Minibinder mutations against a nucleotidyltransferase domain-containing protein

The target is a nucleotidyltransferase domain-containing protein from Betaproteobacteria.

Target sequence: MSKTDILKIEALKHLLQADENLELAVLVGSRALDVATQHSDWDIAVRWKKGIKGLVRLEYSEALKQNIADVITIHQDQIDLIDMTTARLAMRAVIAEEGVMLKGDDTLAWSHFLTQTWGELEDYYWRKHHAA

Starting binder sequence: MSAREQRRAYLMSDARVVDVNNALFGEGGGPVSDAEAERRFRNVYEVVKNTKISKKTLKKLLALFRLAAEEYAAQEKRLRALAALVEEKLAAL

In silico complex, binder last:
């Protein structure tokens, strides 16, 4: 991982951990896998606190993208925010298996996310093997 | 899958687009009163107007609203054709 990316990840942790509306934040994609180029997106999975939903969630998400862009000195369009509560099982599996934690790794929210995701994966593979 | 259905699947992969879609049409998509429809429209209108939204998200919202307009236009054509058919049958009585 480049020294520049290391510094940007530490700045992201500081920003995201200060956001009282976020429960979880997880770096995914090429930046998390250490295979990114300078043009690669920053894929960040987030979970908002209870009550932050609908159009309020849109407002907070757009503001967070602006703050991230400012903090790590990139263009807003290079940021891809993934909502952990609406993500499909395949993406949740990627978050659980490959994610680099930015906020909330020692919380019950993270434990519940992992338990739920792994339980759904086991159920999916059970149905796949027995539905055929 | 039709080209329109492919566009919808792409758009609905973005949580911000889903949030706007659900605020406008509801999660279940069932019929609503005129007052509720107007309330949903105004709520979405004001949020889009007053929120600083990135260009990437604005392009997707534009595509969502255009796609929805296409879907409603197609359904309008089907309903008009059915109404015309019923009028013909009534005129024959």
């Amino acid at each position: 991982m480049s020294k520049t990316d290391i510094l940007k990840i530490e700045a992201l942790k500081h920003l995201l951990q200060a956001d009282e509306n976020l429960e979880l934040a997880v770096l995914v994609g090429s930046r998390a896998l250490d295979v990114a180029t300078q043009h690669s997106d920053w894929d960040i999975a987030v979970r908002w606190k209870k009550g932050i939903k609908g159009l309020v969630r849109l407002e907070y998400s757009e503001a967070l993208k602006q703050n991230i862009a400012d903090v790590i000195t990139i263009h807003q369009d290079q940021i891809d925010l993934i909502d952990m509560t609406t993500a499909r099982l395949a993406m949740r599996a990627v978050i659980a298996e490959e994610g680099v934690m930015l906020k909330g790794d020692d919380t019950l929210a993270w434990s519940h996310f992992l338990t739920q995701t792994w339980g759904e994966l086991e159920d999916y593979y059970w149905r796949k093997h027995h539905a055929a | 899958m039709s080209a329109r259905e492919q566009r919808r699947a792409y758009l609905m992969s973005d949580a911000r687009v889903v949030d706007v879609n659900n605020a406008l049409f509801g999660e279940g998509g069932g019929p609503v009163s005129d007052a509720e429809a107007e309330r949903r429209f105004r709520n979405v209108y004001e949020v889009v107007k007053n929120t600083k939204i990135s260009k990437k998200t604005l392009k997707k919202l534009l595509a969502l609203f255009r796609l929805a307009a296409e879907e409603y236009a197609a359904q309008e054509k089907r309903l008009r054709a059915l109404a015309a058919l019923v009028e013909e049958k009534l005129a024959a009585l």

All structures and binding effects here are model predictions, so experiments might show something different.

Mutant 1. For the R16Q mutant, we'd expect binding on par with that of the template (the best design so far, here the starting binder). In binder helix 2, Arg16 lies against target Leu58 and Ser61, forms a salt bridge with Glu62 and hydrogen-bonds to the Leu81 backbone, but sits near the positive charge of Lys65. Gln16 keeps only the Ser61 contact and turns the repulsion from target Lys65 into a hydrogen bond. Elsewhere, binder Ser54 reaches target Gln76, and binder Lys56 pairs with target Asp80. Gains and losses seem to cancel, and the template stays.

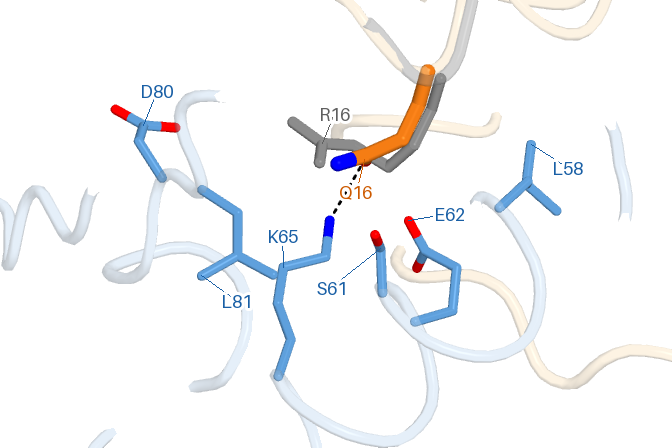
R16Q, with the old side chain in gray, the new one in orange, and target Leu58, Ser61, Glu62, Lys65, Asp80 and Leu81 in blue. Only one of the repeated predictions is pictured each time, with dashes for its possible hydrogen bonds; some don't hold up in repeat predictions, and the text doesn't count them.

Mutant 2. If the binder undergoes A15P, its complex with the target is predicted to form far less readily. Binder Ala15 rests against target Asp83, whereas the mutant cannot be placed reliably on the target. Proline lacks the amide hydrogen used in helical hydrogen bonding, so it may distort helix 2. Ala15 stays.

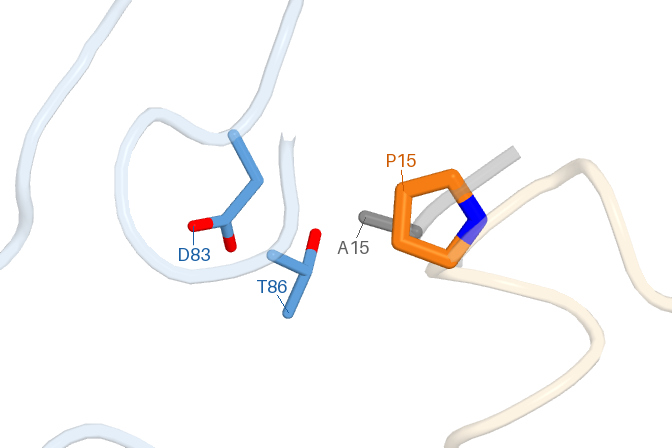
A15P, shown with target Asp83 and Thr86.

Mutant 3. With A15K, the modelled binder appears to bind the target much less tightly. Lysine could in principle pair with target Asp83, but no dependable complex emerges. Together with the proline result, this suggests that the site suits a small, helix-friendly residue, and alanine is retained.

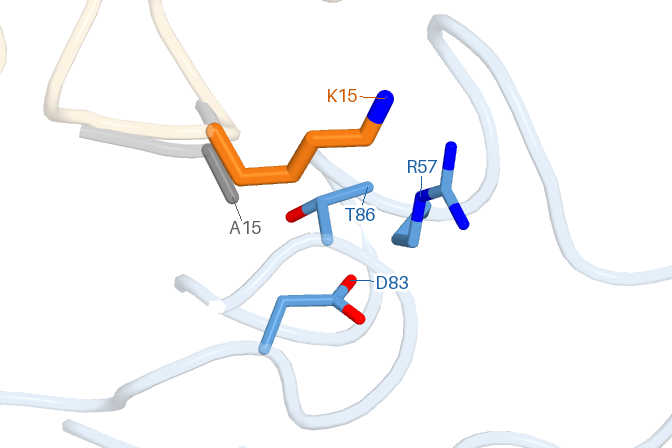
A15K, shown with target Arg57, Asp83 and Thr86.

Mutant 4. The binder with T51R is expected to bind the target far less avidly than the template. Thr51, in the binder loop between helices 3 and 4, sits against target Glu59. Arginine offers a complementary charge, yet the mutant's placement is uncertain, perhaps because the long side chain does not fit where compact threonine does. The mutation is dropped.

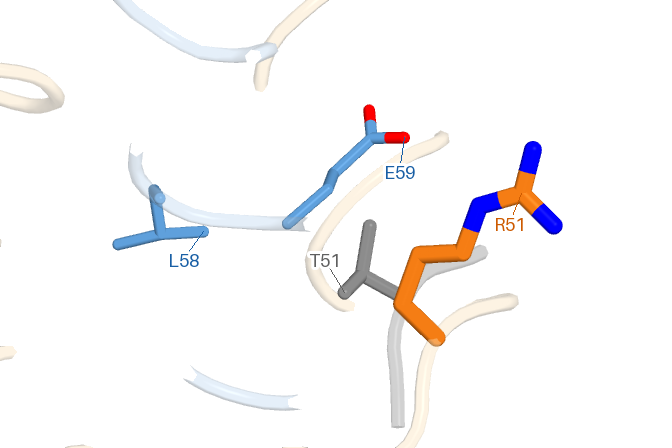
T51R, shown with target Leu58 and Glu59.

Mutant 5. According to the prediction, V20L makes the binder no better or worse at holding the target. Val20 in binder helix 2 only grazes target Leu55 and Leu58, while the longer leucine settles against both. The fuller hydrophobic contact brings no evident benefit, and the template keeps valine.

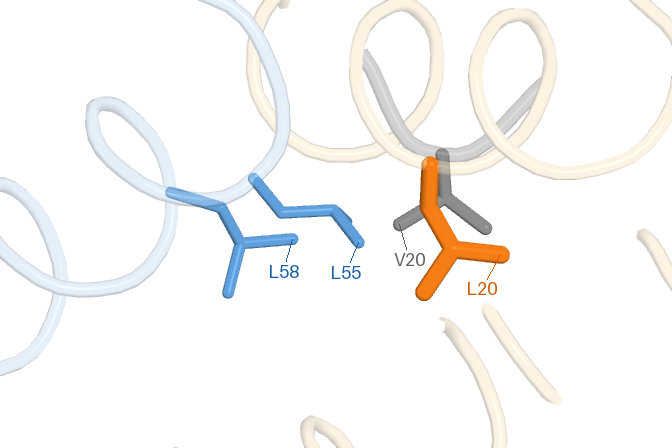
V20L, shown with target Leu55 and Leu58.

Mutant 6. When R16Q, I53S and K55E are introduced into the template, predicted binding declines sharply. The mutant has no trustworthy docked structure. I53S shrinks a binder side chain that leans on target Glu62, and K55E puts a negative charge where binder Lys55 skims the acidic target Asp77. R16Q alone is neutral, so suspicion falls on these other changes or on the combination. None is adopted.

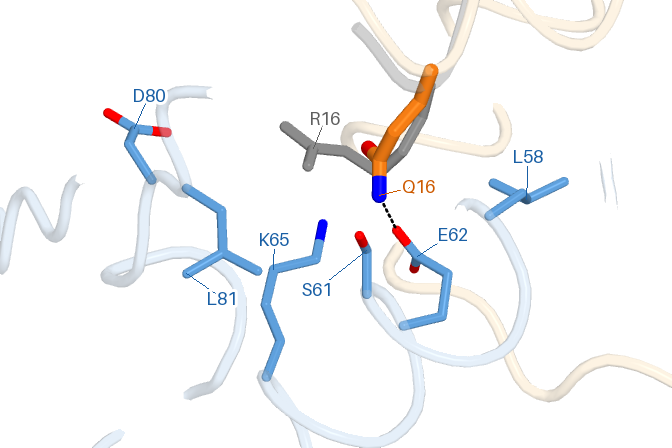
The R16Q site of this mutant, shown with target Leu58, Ser61, Glu62, Lys65, Asp80 and Leu81.

Mutant 7. For the R16E mutant, we'd expect stronger binding than the template's. Binder Glu16 still touches target Leu58 and Ser61 and now forms a salt bridge with Lys65. It gives up the hydrogen bond to target Leu81 and lies against Glu62 as a like charge. Pairing with Lys65 may outweigh those costs. As in mutant 1, binder Ser54 and Lys56 gain contacts with target Gln76 and Asp80, respectively. This mutant becomes the template.

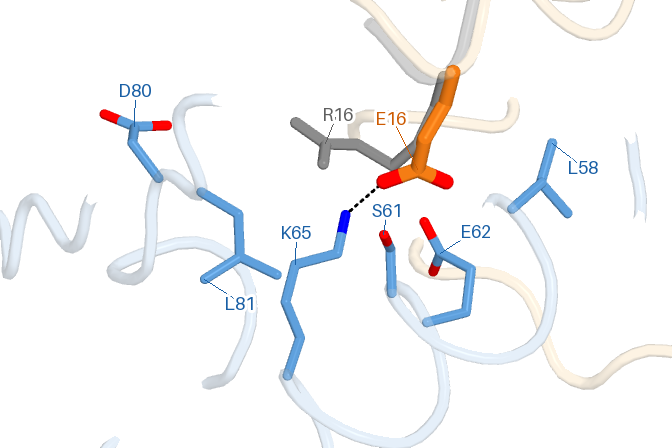
R16E, shown with target Leu58, Ser61, Glu62, Lys65, Asp80 and Leu81.

Mutant 8. If the binder undergoes N43D, the complex is predicted to form much less readily. Asn43 in binder helix 3 makes only glancing contact with target Leu55, and the mutant finds no convincing position on the target. So slight a contact does not explain so large a loss. The template is unchanged.

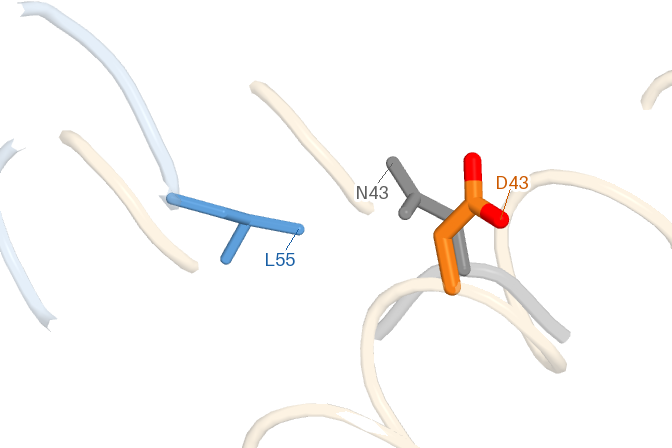
N43D, shown with target Leu55.

Mutant 9. With D34E, the modelled binder appears to bind about as tightly as before. Neither aspartate nor glutamate at this position in binder helix 3 makes lasting contact with the target, and the charge is conserved, which fits the neutral result. Asp34 stays.

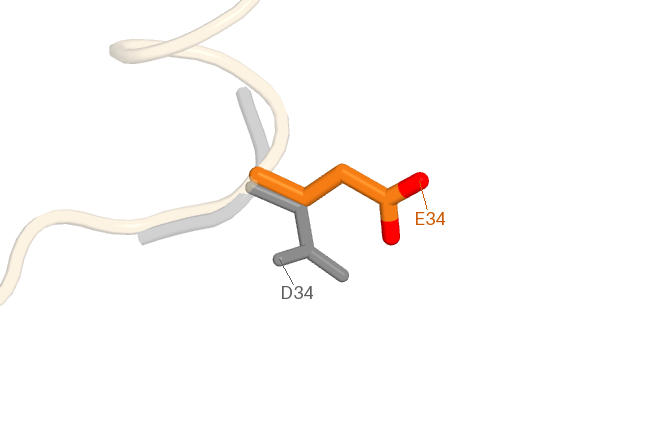
D34E, with no target residue close enough to be drawn.

Mutant 10. The binder with N43D, K52H and A68D should, by prediction, bind far more avidly than the template. In the binder loop, His52 stays against target Gln66, loses the backbone hydrogen bond that Lys52 makes to it, and gains a hydrogen bond to target Gln76. Nearby, the binder Lys55 backbone now bonds to target Asp77, and binder Lys56 adds a salt bridge with target Asp41. Binder Asp43 only brushes target Leu55, and position 68 has no persistent contact before or after. The changes around His52 are a plausible source of the gain, especially given the result for N43D alone, but no mutant isolates K52H or A68D. All three mutations join R16E in the template.

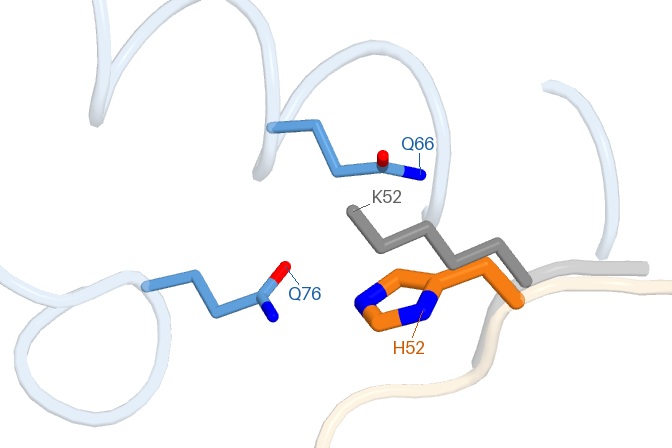
The K52H site of this mutant, shown with target Gln66 and Gln76.

Mutant 11. According to the prediction, K56I makes the binder much worse at holding the target. Lys56 in binder helix 4 forms salt bridges with target Asp41 and Asp80, and both touches and hydrogen-bonds to Asp77. Isoleucine offers this acidic patch no charge, which probably explains why no reliable complex is found. Lys56 stays.

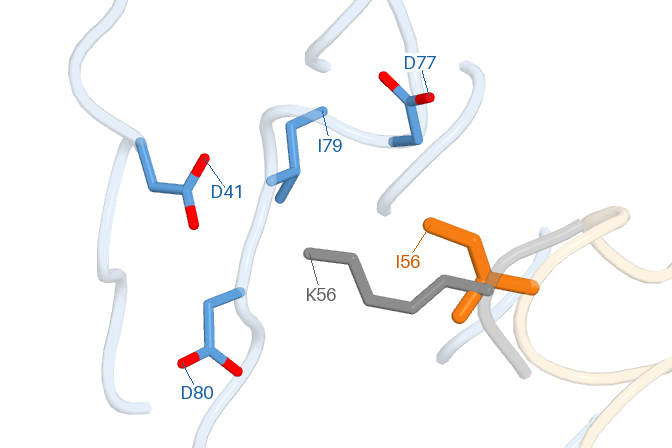
K56I, shown with target Asp41, Asp77, Ile79 and Asp80.

Mutant 12. When T57H is introduced into the template, computed binding falls steeply. Binder Thr57 hydrogen-bonds to target Glu62 and Lys65. The larger histidine ring may be unable to replace the hydroxyl in that space, although the mutant's own arrangement is unresolved. Threonine is kept.

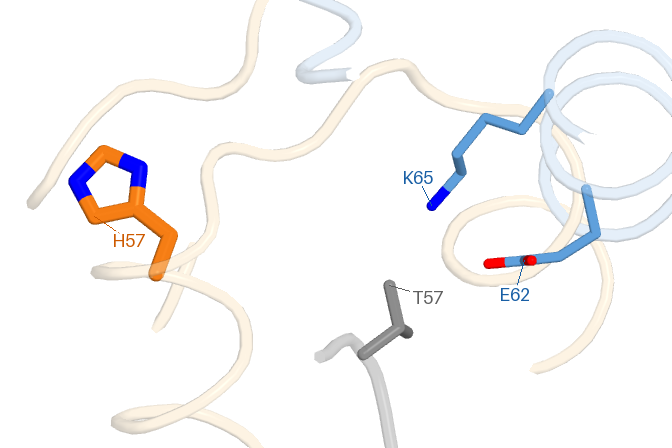
T57H laid onto the template's pose, shown with target Glu62 and Lys65.

Mutant 13. For the mutant carrying E16A, D19S and S54Y, we'd expect far weaker binding than the template's. Binder Ala16 loses the salt bridge with target Lys65 and scarcely reaches Leu58, Ser61 and Glu62. Binder Ser19 loses the salt bridge with target Arg57 and the contact with Gly54, bonding instead to the Leu58 backbone. Binder Tyr54 spreads over target Glu62, Lys65, Gln66 and Gln76, trading serine's hydrogen bond to Lys65 for one to Gln66. Meanwhile, binder His52 and Ile53 lose their contacts, and binder Asp14 nears the like-charged target Asp80. New contacts from binder Met1 to target Arg88 and binder Ala15 to target Leu81 apparently cannot compensate. No single mutation can be blamed, and all are discarded.

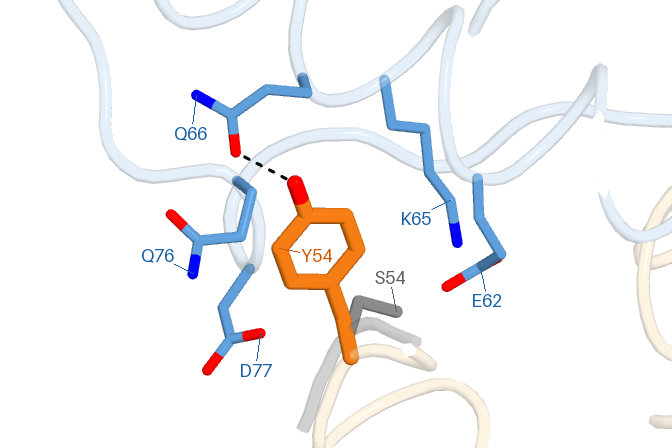
The S54Y site of this mutant, shown with target Glu62, Lys65, Gln66, Gln76 and Asp77.

Mutant 14. If the binder undergoes D43S, I53T and K55G, its complex is expected to form far less readily. In the template, binder Asp43 grazes target Leu55, binder Ile53 rests on target Glu62, and the binder Lys55 backbone bonds to target Asp77. The mutant has no well-defined binding mode. Threonine may pack less well, and glycine may loosen the start of helix 4. Mutant 6 also alters positions 53 and 55, but neither mutant separates their effects. The template stands.

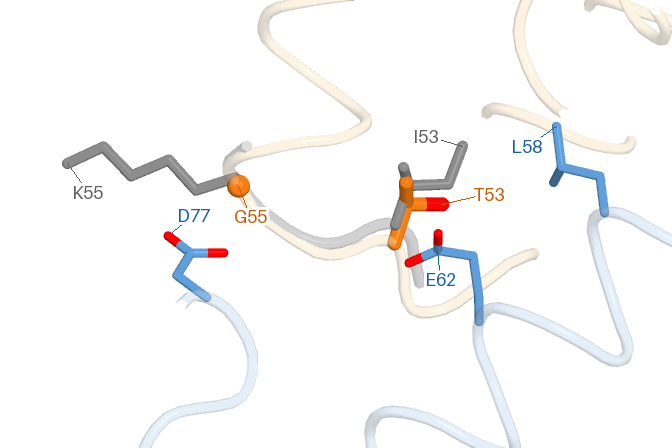
I53T and K55G, shown with target Leu58, Glu62 and Asp77.

Mutant 15. With H52L, the modelled binder appears to bind much less tightly. Binder Leu52 still lies against target Gln66 and recovers the backbone hydrogen bond to it, but its nonpolar side chain cannot hydrogen-bond to target Gln76. Lys52 shows the same contact pattern, which suggests that histidine's bond to Gln76 matters. His52 stays.

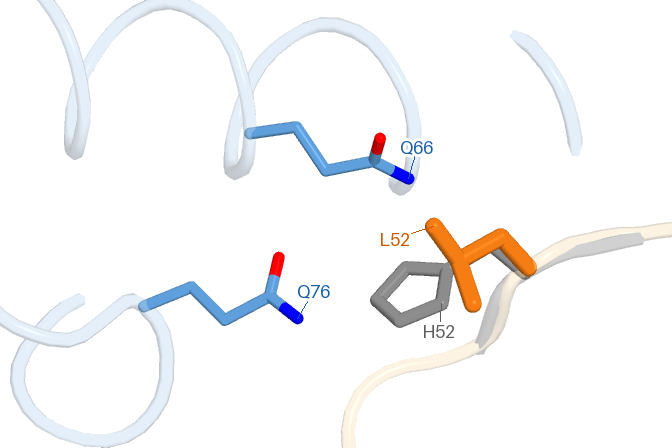
H52L, shown with target Gln66 and Gln76.

Mutant 16. The binder with E16Q is expected to bind more avidly than the template. Binder Gln16 remains against target Leu58 and Ser61, replaces the Lys65 salt bridge with a hydrogen bond, removes the repulsion from Glu62 and bonds to the Leu81 backbone. Binder Val20 also closes onto target Leu58. These gains seem to outweigh the costs: binder Lys56 loses its salt bridge with target Asp80, binder Thr57 loses its bond to target Glu62, and binder Asp19 approaches the like-charged target Asp83. Glutamine only matches arginine in mutant 1, so its benefit probably depends on the mutations adopted in mutant 10. E16Q is kept.

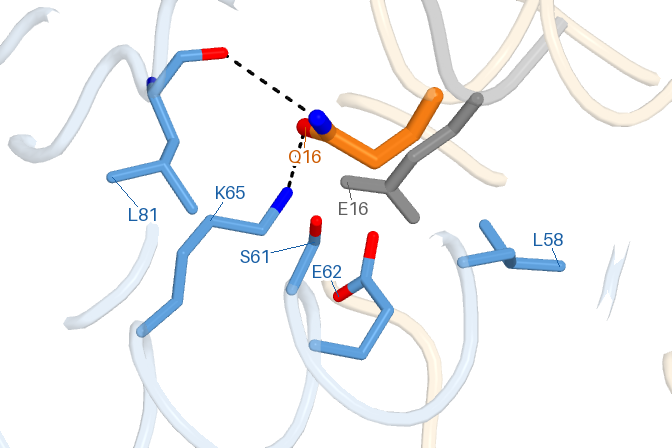
E16Q, shown with target Leu58, Ser61, Glu62, Lys65 and Leu81.

The best design overall is mutant 16, which differs from the starting binder by R16Q, N43D, K52H and A68D. Its predicted binding is far stronger than the starting binder's, and its interface is modelled with confidence.

Final binder sequence: MSAREQRRAYLMSDAQVVDVNNALFGEGGGPVSDAEAERRFRDVYEVVKNTHISKKTLKKLLALFRLDAEEYAAQEKRLRALAALVEEKLAAL

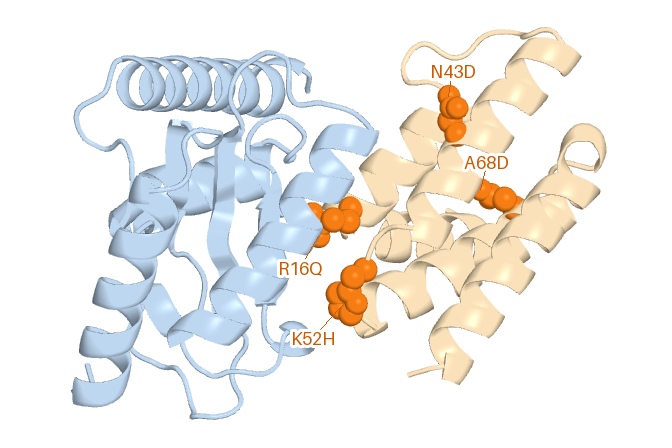
The whole final complex, with the target in pale blue, the binder in pale orange, and side chains that differ from the start as orange spheres.

Against this target, the predictions favor a binder that combines modest hydrophobic packing with well-placed polar groups. In helix 2, they favor a small alanine at position 15 and a side chain at 16 that can accept a hydrogen bond from target Lys65. Neutral glutamine does best there in the final background, perhaps because it repels neither Lys65 nor the neighboring target Glu62. Binder Asp19 supplies an acidic partner for target Arg57, while binder Val20, Ala23, Val44 and Val47 cover target Leu55 and Leu58, with no evident reward for a larger residue at 20.

The binder stretch from 51 to 57 looks especially sensitive. Here the predictions favor compact Thr51, His52 bonded to target Gln76, Ile53 against target Glu62, small hydroxyl side chains at 54 and 57 beside target Lys65, and a positive Lys56 facing target Asp41 and Asp77. The preferences at binder positions 19, 53, 54 and 55 rest on contacts and combined mutations only, and Asp43 and Asp68 have no demonstrated benefit of their own. The predictions argue against proline or lysine at 15, bulky replacements at 51 and 57, nonpolar replacements at 52 and 56, and adding a charge merely because the target has an opposite one nearby.